A phenylalanine sits on a helix of the target, a RelE/ParE family toxin of a type II toxin-antitoxin system from Pseudomonadota, in a site that mixes hydrophobic and charged side chains. A 72-residue minibinder is altered against it round by round, each variant being compared with the parent sequence, the best design so far. All structures and binding effects here come from calculation, not experiment.

Target: MPPVPIRVRPRARRDIDAAFGHYLGEAGVEVALHFADEVEQALHLLARQPGLGSHRHAAWLRWPALRSWPLRPWPYVVLYQQLQDHLDIVRVLHTARDIAASLAGADDQG

Starting binder: MSPNLKRMIKAFRSPEVMSNPRLLKKAINFLDFFIYGGEDEEDDEDAFLTEEDREELEEVLSELEDQYYELV

## Round 1

Q: What do V17→Y, I35→Q and D46→E do to the binder?

A: They are predicted to be harmless. In helix 2, the larger Y17 reaches target L33 as well as V29. Loop residue 46 trades its salt bridge with target R14 for a backbone hydrogen bond, and Q35 has no steady partner. The parent sequence stays.

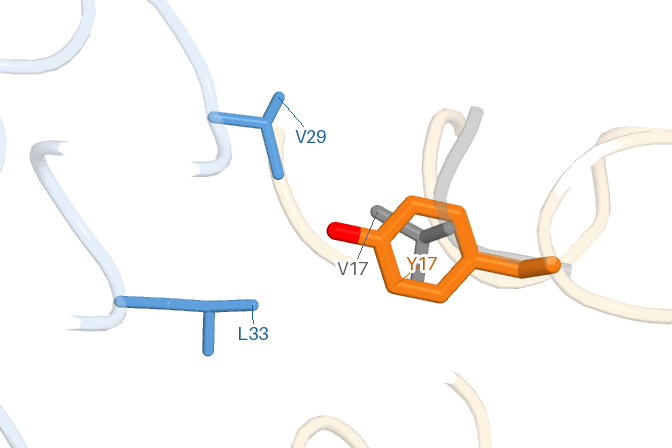
Binder V17→Y near target V29 and L33, with the old side chain gray, the new one orange and target residues blue. Throughout, dashed lines are the polar contacts of just the one model drawn; the discussion ignores those that don't recur across predictions.

## Round 2

Q: How do A11→V, V17→L and F48→D fare?

A: This variant is predicted to bind far worse and is dropped. V11 still meets target L24 and V29, while L17 only grazes V29 and L33. The loop's F48 lay across target P10, R13, R14 and D17, but aspartate keeps only R14. Losing that broad ring is a plausible cause, though not isolated here.

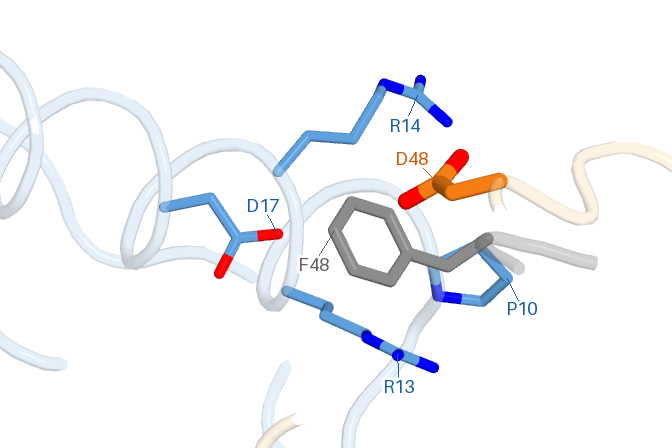
Binder F48→D with target P10, R13, R14 and D17.

## Round 3

Q: What follows from F30→P, E41→Y and E42→D?

A: The design scores far below the parent sequence. In helix 3, P30 touches target A36 and D37 but gives up I16 and F20, and proline may also distort the helix. The loop's Y41 gains contacts along target R7 to P10 and hydrogen bonds to H86 and D88, apparently too little compensation. D42 stays unengaged.

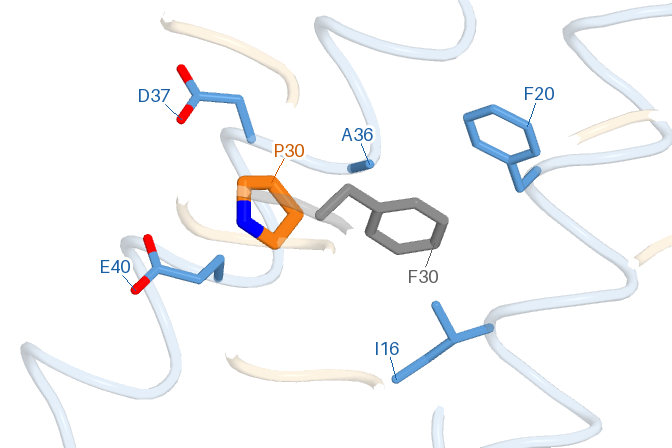
Binder F30→P with target I16, F20, A36, D37 and E40.

## Round 4

Q: What about N4→S, E16→I and G37→R?

A: The prediction is about level, and none is kept. Helix 1's S4 preserves the hydrogen bond to target D17. I16 still rests on target V29 and removes a negative charge near target E30, to no evident benefit. R37, like the glycine, merely brushes the target.

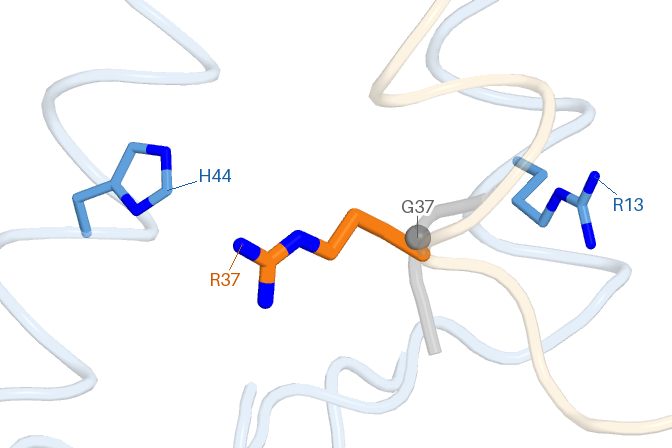
Binder G37→R with target R13 and H44.

## Round 5

Q: What does R7→S do alone?

A: It is predicted to be harmless, and the parent sequence stands. The helix 1 arginine donated a hydrogen bond to the backbone of target G21, whereas serine just skims L24. That bond seems dispensable.

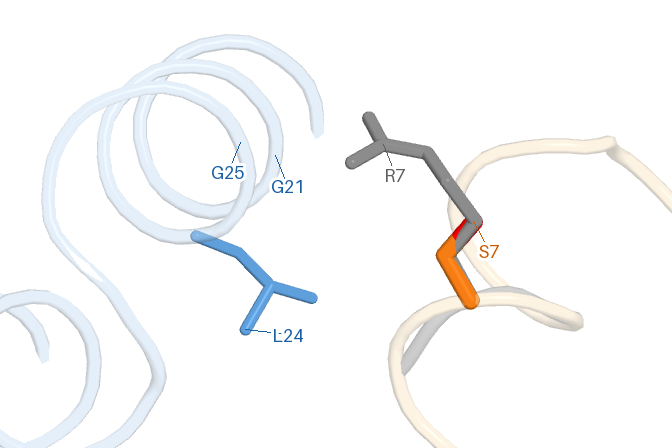
Binder R7→S with target G21, L24 and G25.

## Round 6

Q: How does the binder take V17→K, E42→W and F48→V?

A: It comes out far behind in the prediction. K17 keeps target V29, and W42 newly leans on target R7 and R9. V48 holds target P10 and R13 but loses R14 and D17. Suspicion again falls on position 48, though the changes come together.

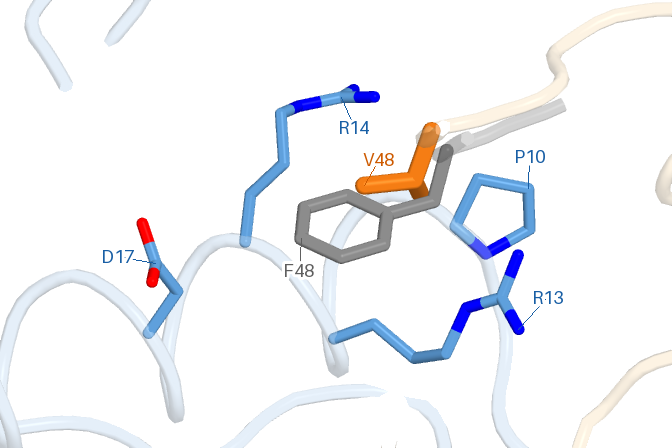
Binder F48→V with target P10, R13, R14 and D17.

## Round 7

Q: What happens with F30→H, G37→E and V72→T?

A: The variant is predicted to bind better and becomes the parent sequence. H30 lets go of target I16 but keeps a ring against F20 and A36, adding a hydrogen bond to E40. Binder E37 forms a backbone hydrogen bond with target R13 and also bonds to H44. The terminal T72 has no steady contact. The new polar links may explain the gain, but no single change can claim it.

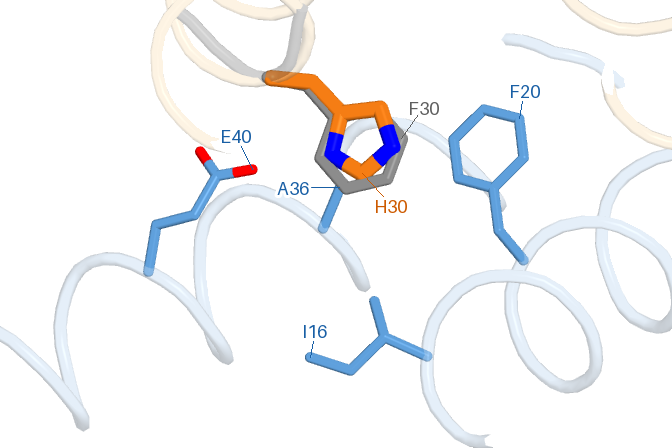
Binder F30→H with target I16, F20, A36 and E40.

## Round 8

Q: Where do I9→V, E39→V and D53→E leave the design?

A: It scores about the same, so they are left out. Positions 9 and 53, in helices 1 and 4, have no lasting target contact before or after. Loop position 39 only grazes target R13, whether charged or hydrophobic.

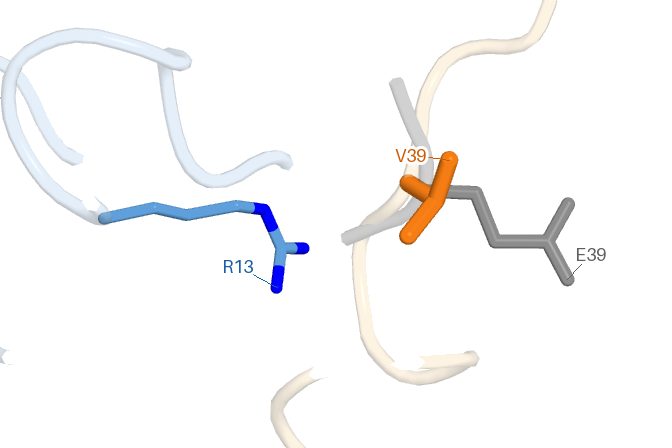
Binder E39→V with target R13.

## Round 9

Q: What is the effect of F33→H?

A: The prediction hardly moves, and F33 stays. This helix 3 phenylalanine nestles against target V8, I16, E40 and L43. Histidine gives up the hydrophobic partners but hydrogen-bonds to E40 and touches H44, perhaps an even trade.

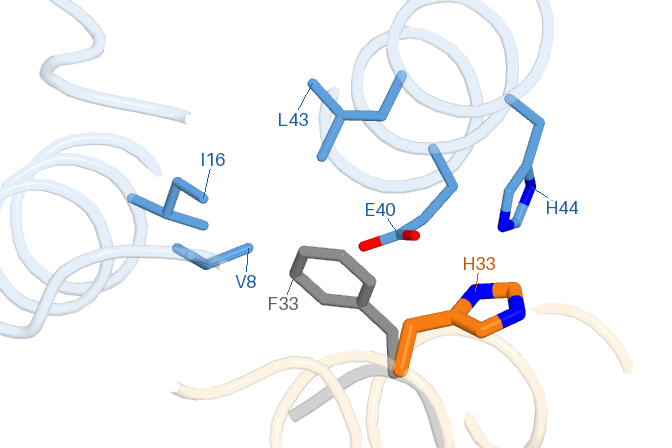
Binder F33→H with target V8, I16, E40, L43 and H44.

## Round 10

Q: And if F33→H comes with E16→W and D40→W?

A: The combination is predicted to be very harmful. W16 retains little contact with target V29, and the loop's W40 finds no steady partner. H33 bonds to target E40, but binder H30 loses its bond there and binder L23 slips off target L33. Since F33→H alone is neutral, the bulky tryptophans, alone or with it, are the likely trouble.

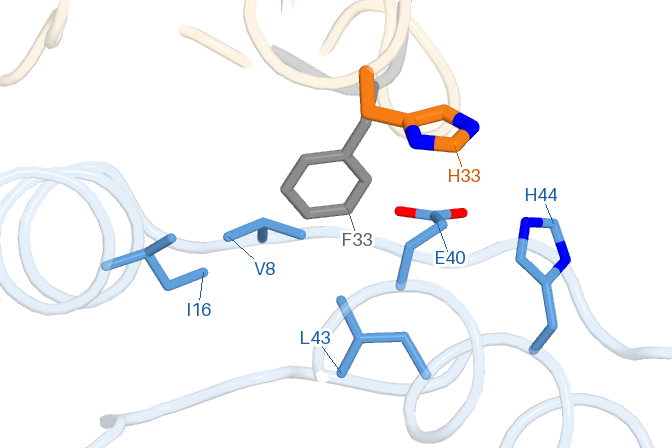
Binder F33→H with target V8, I16, E40, L43 and H44.

## Round 11

Q: What does F48→H do by itself?

A: It is predicted to bind worse and is not kept. Phenylalanine covers target R13, R14 and D17, while histidine reaches only R13. Backbone hydrogen bonds from binder F34 and D46 to those arginines also vanish. With aspartate and valine in earlier losing variants, this suggests that a large nonpolar ring suits the arginines' long carbon chains.

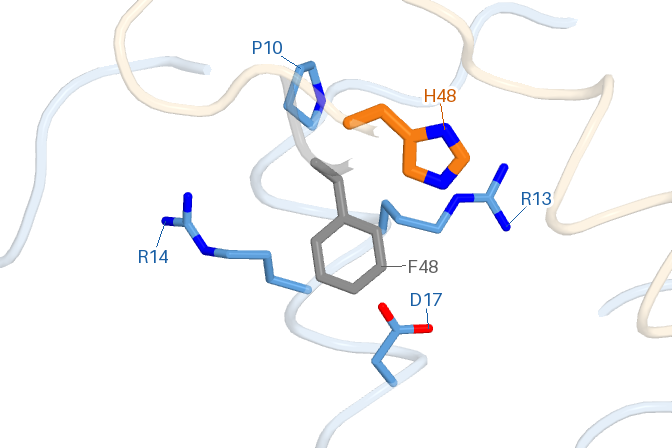
Binder F48→H with target P10, R13, R14 and D17.

## Round 12

Q: How do L23→V, K26→N and A47→L compare with the parent sequence?

A: Together they score far below it. In helix 3, the shorter V23 no longer reaches target L33, and neutral N26 forfeits the salt bridge to target D37. The loop's L47 makes no steady contact, and binder D46 loses its backbone bond to target R14. Any of these losses could contribute.

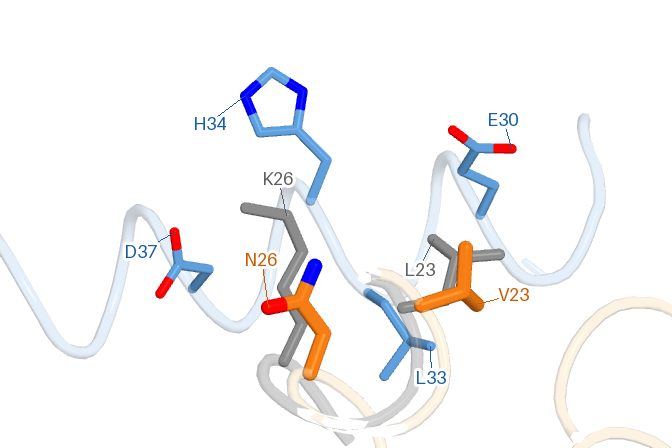
Binder L23→V and K26→N with target E30, L33, H34 and D37.

## Round 13

Q: What comes of E16→T?

A: It is predicted to be neutral and is not adopted. Threonine removes the like charge beside target E30 but loosens contact with V29. Isoleucine kept that contact in round 4 without an overall gain, so the repulsion may be minor.

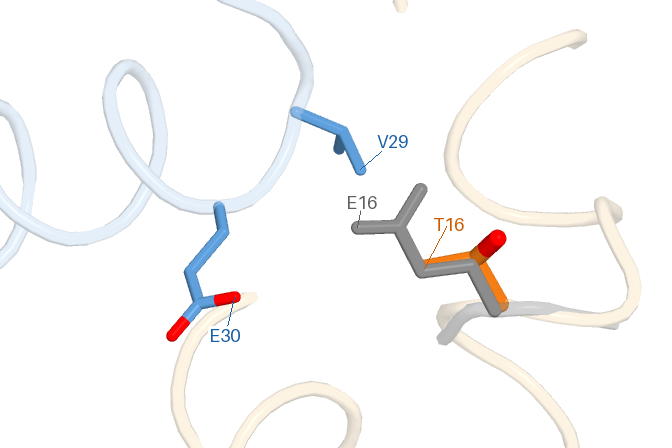
Binder E16→T with target V29 and E30.

## Round 14

Q: How does L5→M fare?

A: It ties with the parent sequence in the prediction, so L5 remains. This helix 1 leucine only skims target D17, and methionine has no steady contact. Contacts shift elsewhere, including loss of the bond from binder H30 to target E40, with no net effect.

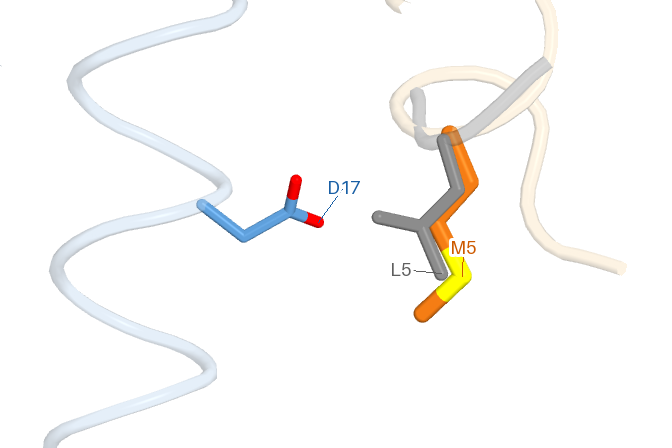
Binder L5→M with target D17.

## Round 15

Q: What does D44→F bring to the loop?

A: It is predicted to be harmless, but is not carried forward. Aspartate brushes target P10, and the ring finds nothing to settle on. A new salt bridge between binder E39 and target R7 brings no evident gain.

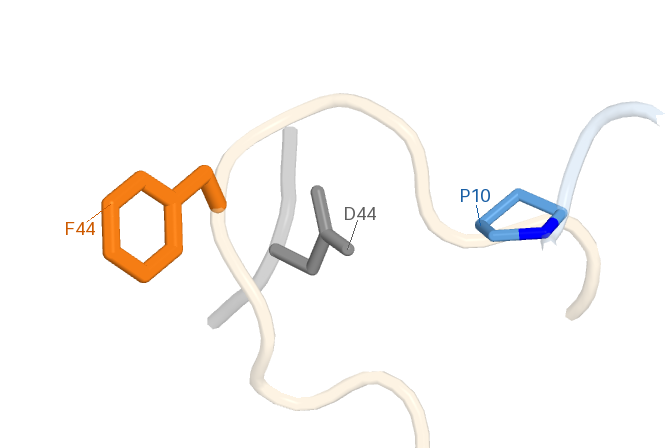
Binder D44→F with target P10.

## Round 16

Q: What about D40→E in the same loop?

A: The variant scores level, leaving the parent sequence in place. The longer side chain keeps the charge and loses only a glancing contact with target P10.

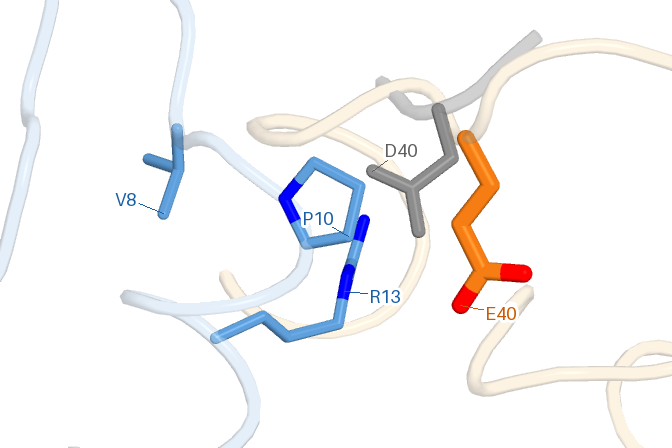
Binder D40→E with target V8, P10 and R13.

## Round 17

Q: How does R7→A turn out?

A: Predicted binding is about the same, and R7 stays. The arginine by now only grazes target G21, L24 and G25, and alanine grazes L24. As with serine, little seems to depend on this side chain.

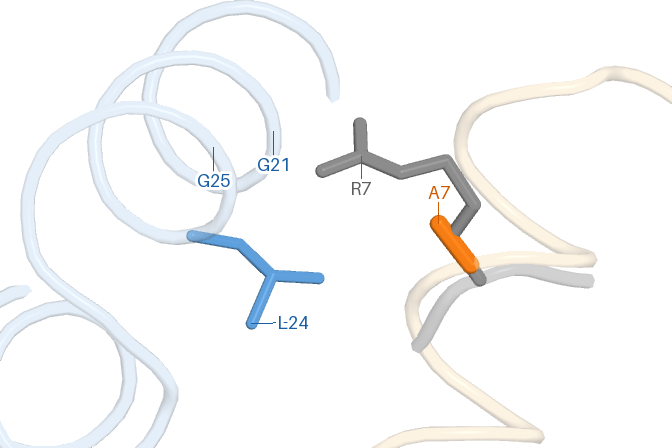
Binder R7→A with target G21, L24 and G25.

## Round 18

Q: What results from F34→L?

A: It comes out ahead in the prediction and joins the parent sequence. In helix 3, F34 rested on target D17 and made a backbone hydrogen bond with R13, yet leucine has no steady contact. Binder R22 regains a salt bridge with target E30, but that also appears in losing rounds 10 and 11. The contacts do not explain this gain.

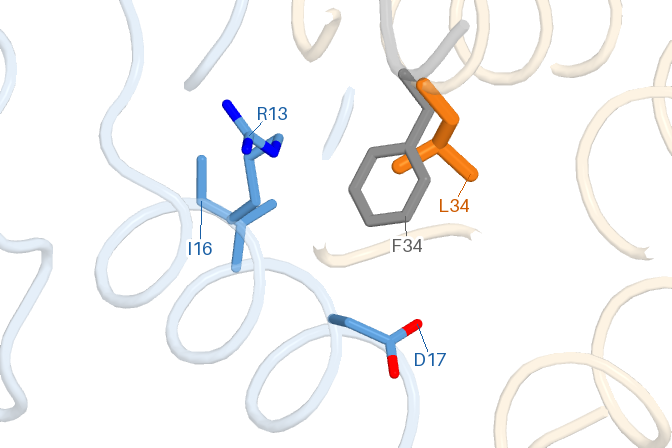
Binder F34→L with target R13, I16 and D17.

## Round 19

Q: What do F12→L, V17→A and L23→R do together?

A: They are predicted to be harmful and are discarded. Helix 1's F12 spanned target F20, V29 and L33, but leucine keeps only L33, and A17 scarcely reaches V29. R23 pairs with target E30 while binder R22 and K26 lose their salt bridges. Thinner hydrophobic cover and those lost pairs may both matter.

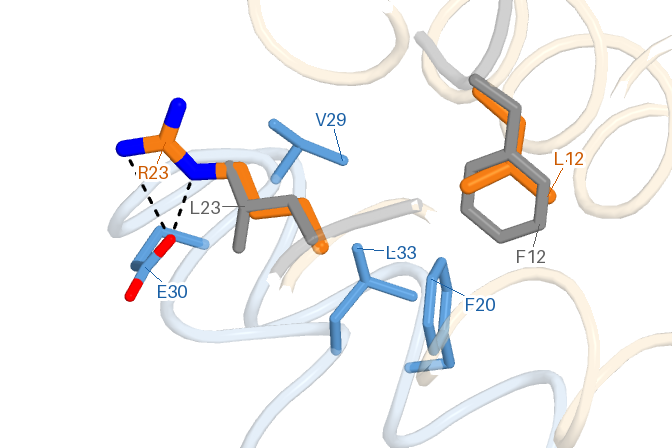
Binder F12→L and L23→R with target F20, V29, E30 and L33.

## The overall best

The round 18 design, carrying F30→H, F34→L, G37→E and V72→T, is predicted to bind far better than the start, with a confidently modelled interface.

Final binder: MSPNLKRMIKAFRSPEVMSNPRLLKKAINHLDFLIYEGEDEEDDEDAFLTEEDREELEEVLSELEDQYYELT

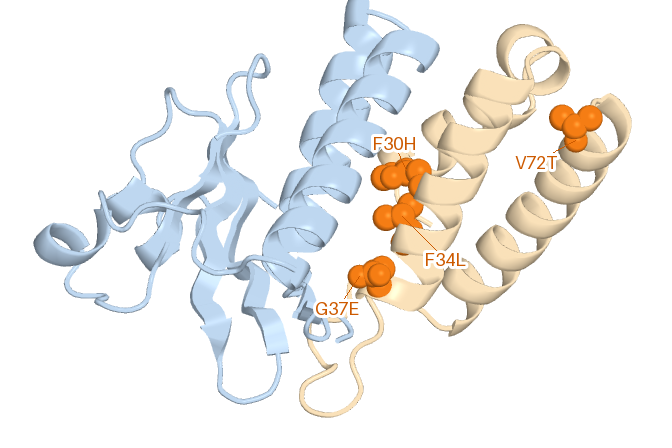
The final complex, target pale blue and binder pale orange, with side chains that differ from the start as orange spheres.

## What the target wants

The predictions favor hydrophobic cover over target F20, L24, V29 and L33, supplied by binder M8, A11, F12, V17, L23 and A27. They favor positive side chains at binder 22 and 26, opposite target E30 and D37, and phenylalanine at 48 across target R13, R14 and D17.

In helix 3, the favored design has histidine at 30, touching target F20 and bonding to E40, together with glutamate at 37. Position 33 accepts phenylalanine or histidine, and leucine is preferred to phenylalanine at 34. Binder positions 5, 7 and 44 tolerate the changes tried.

The clearest thing to avoid is replacing binder F48. From combined changes, the predictions also caution against proline at 30, tryptophans at 16 and 40, and shrinking binder F12, L23 or K26.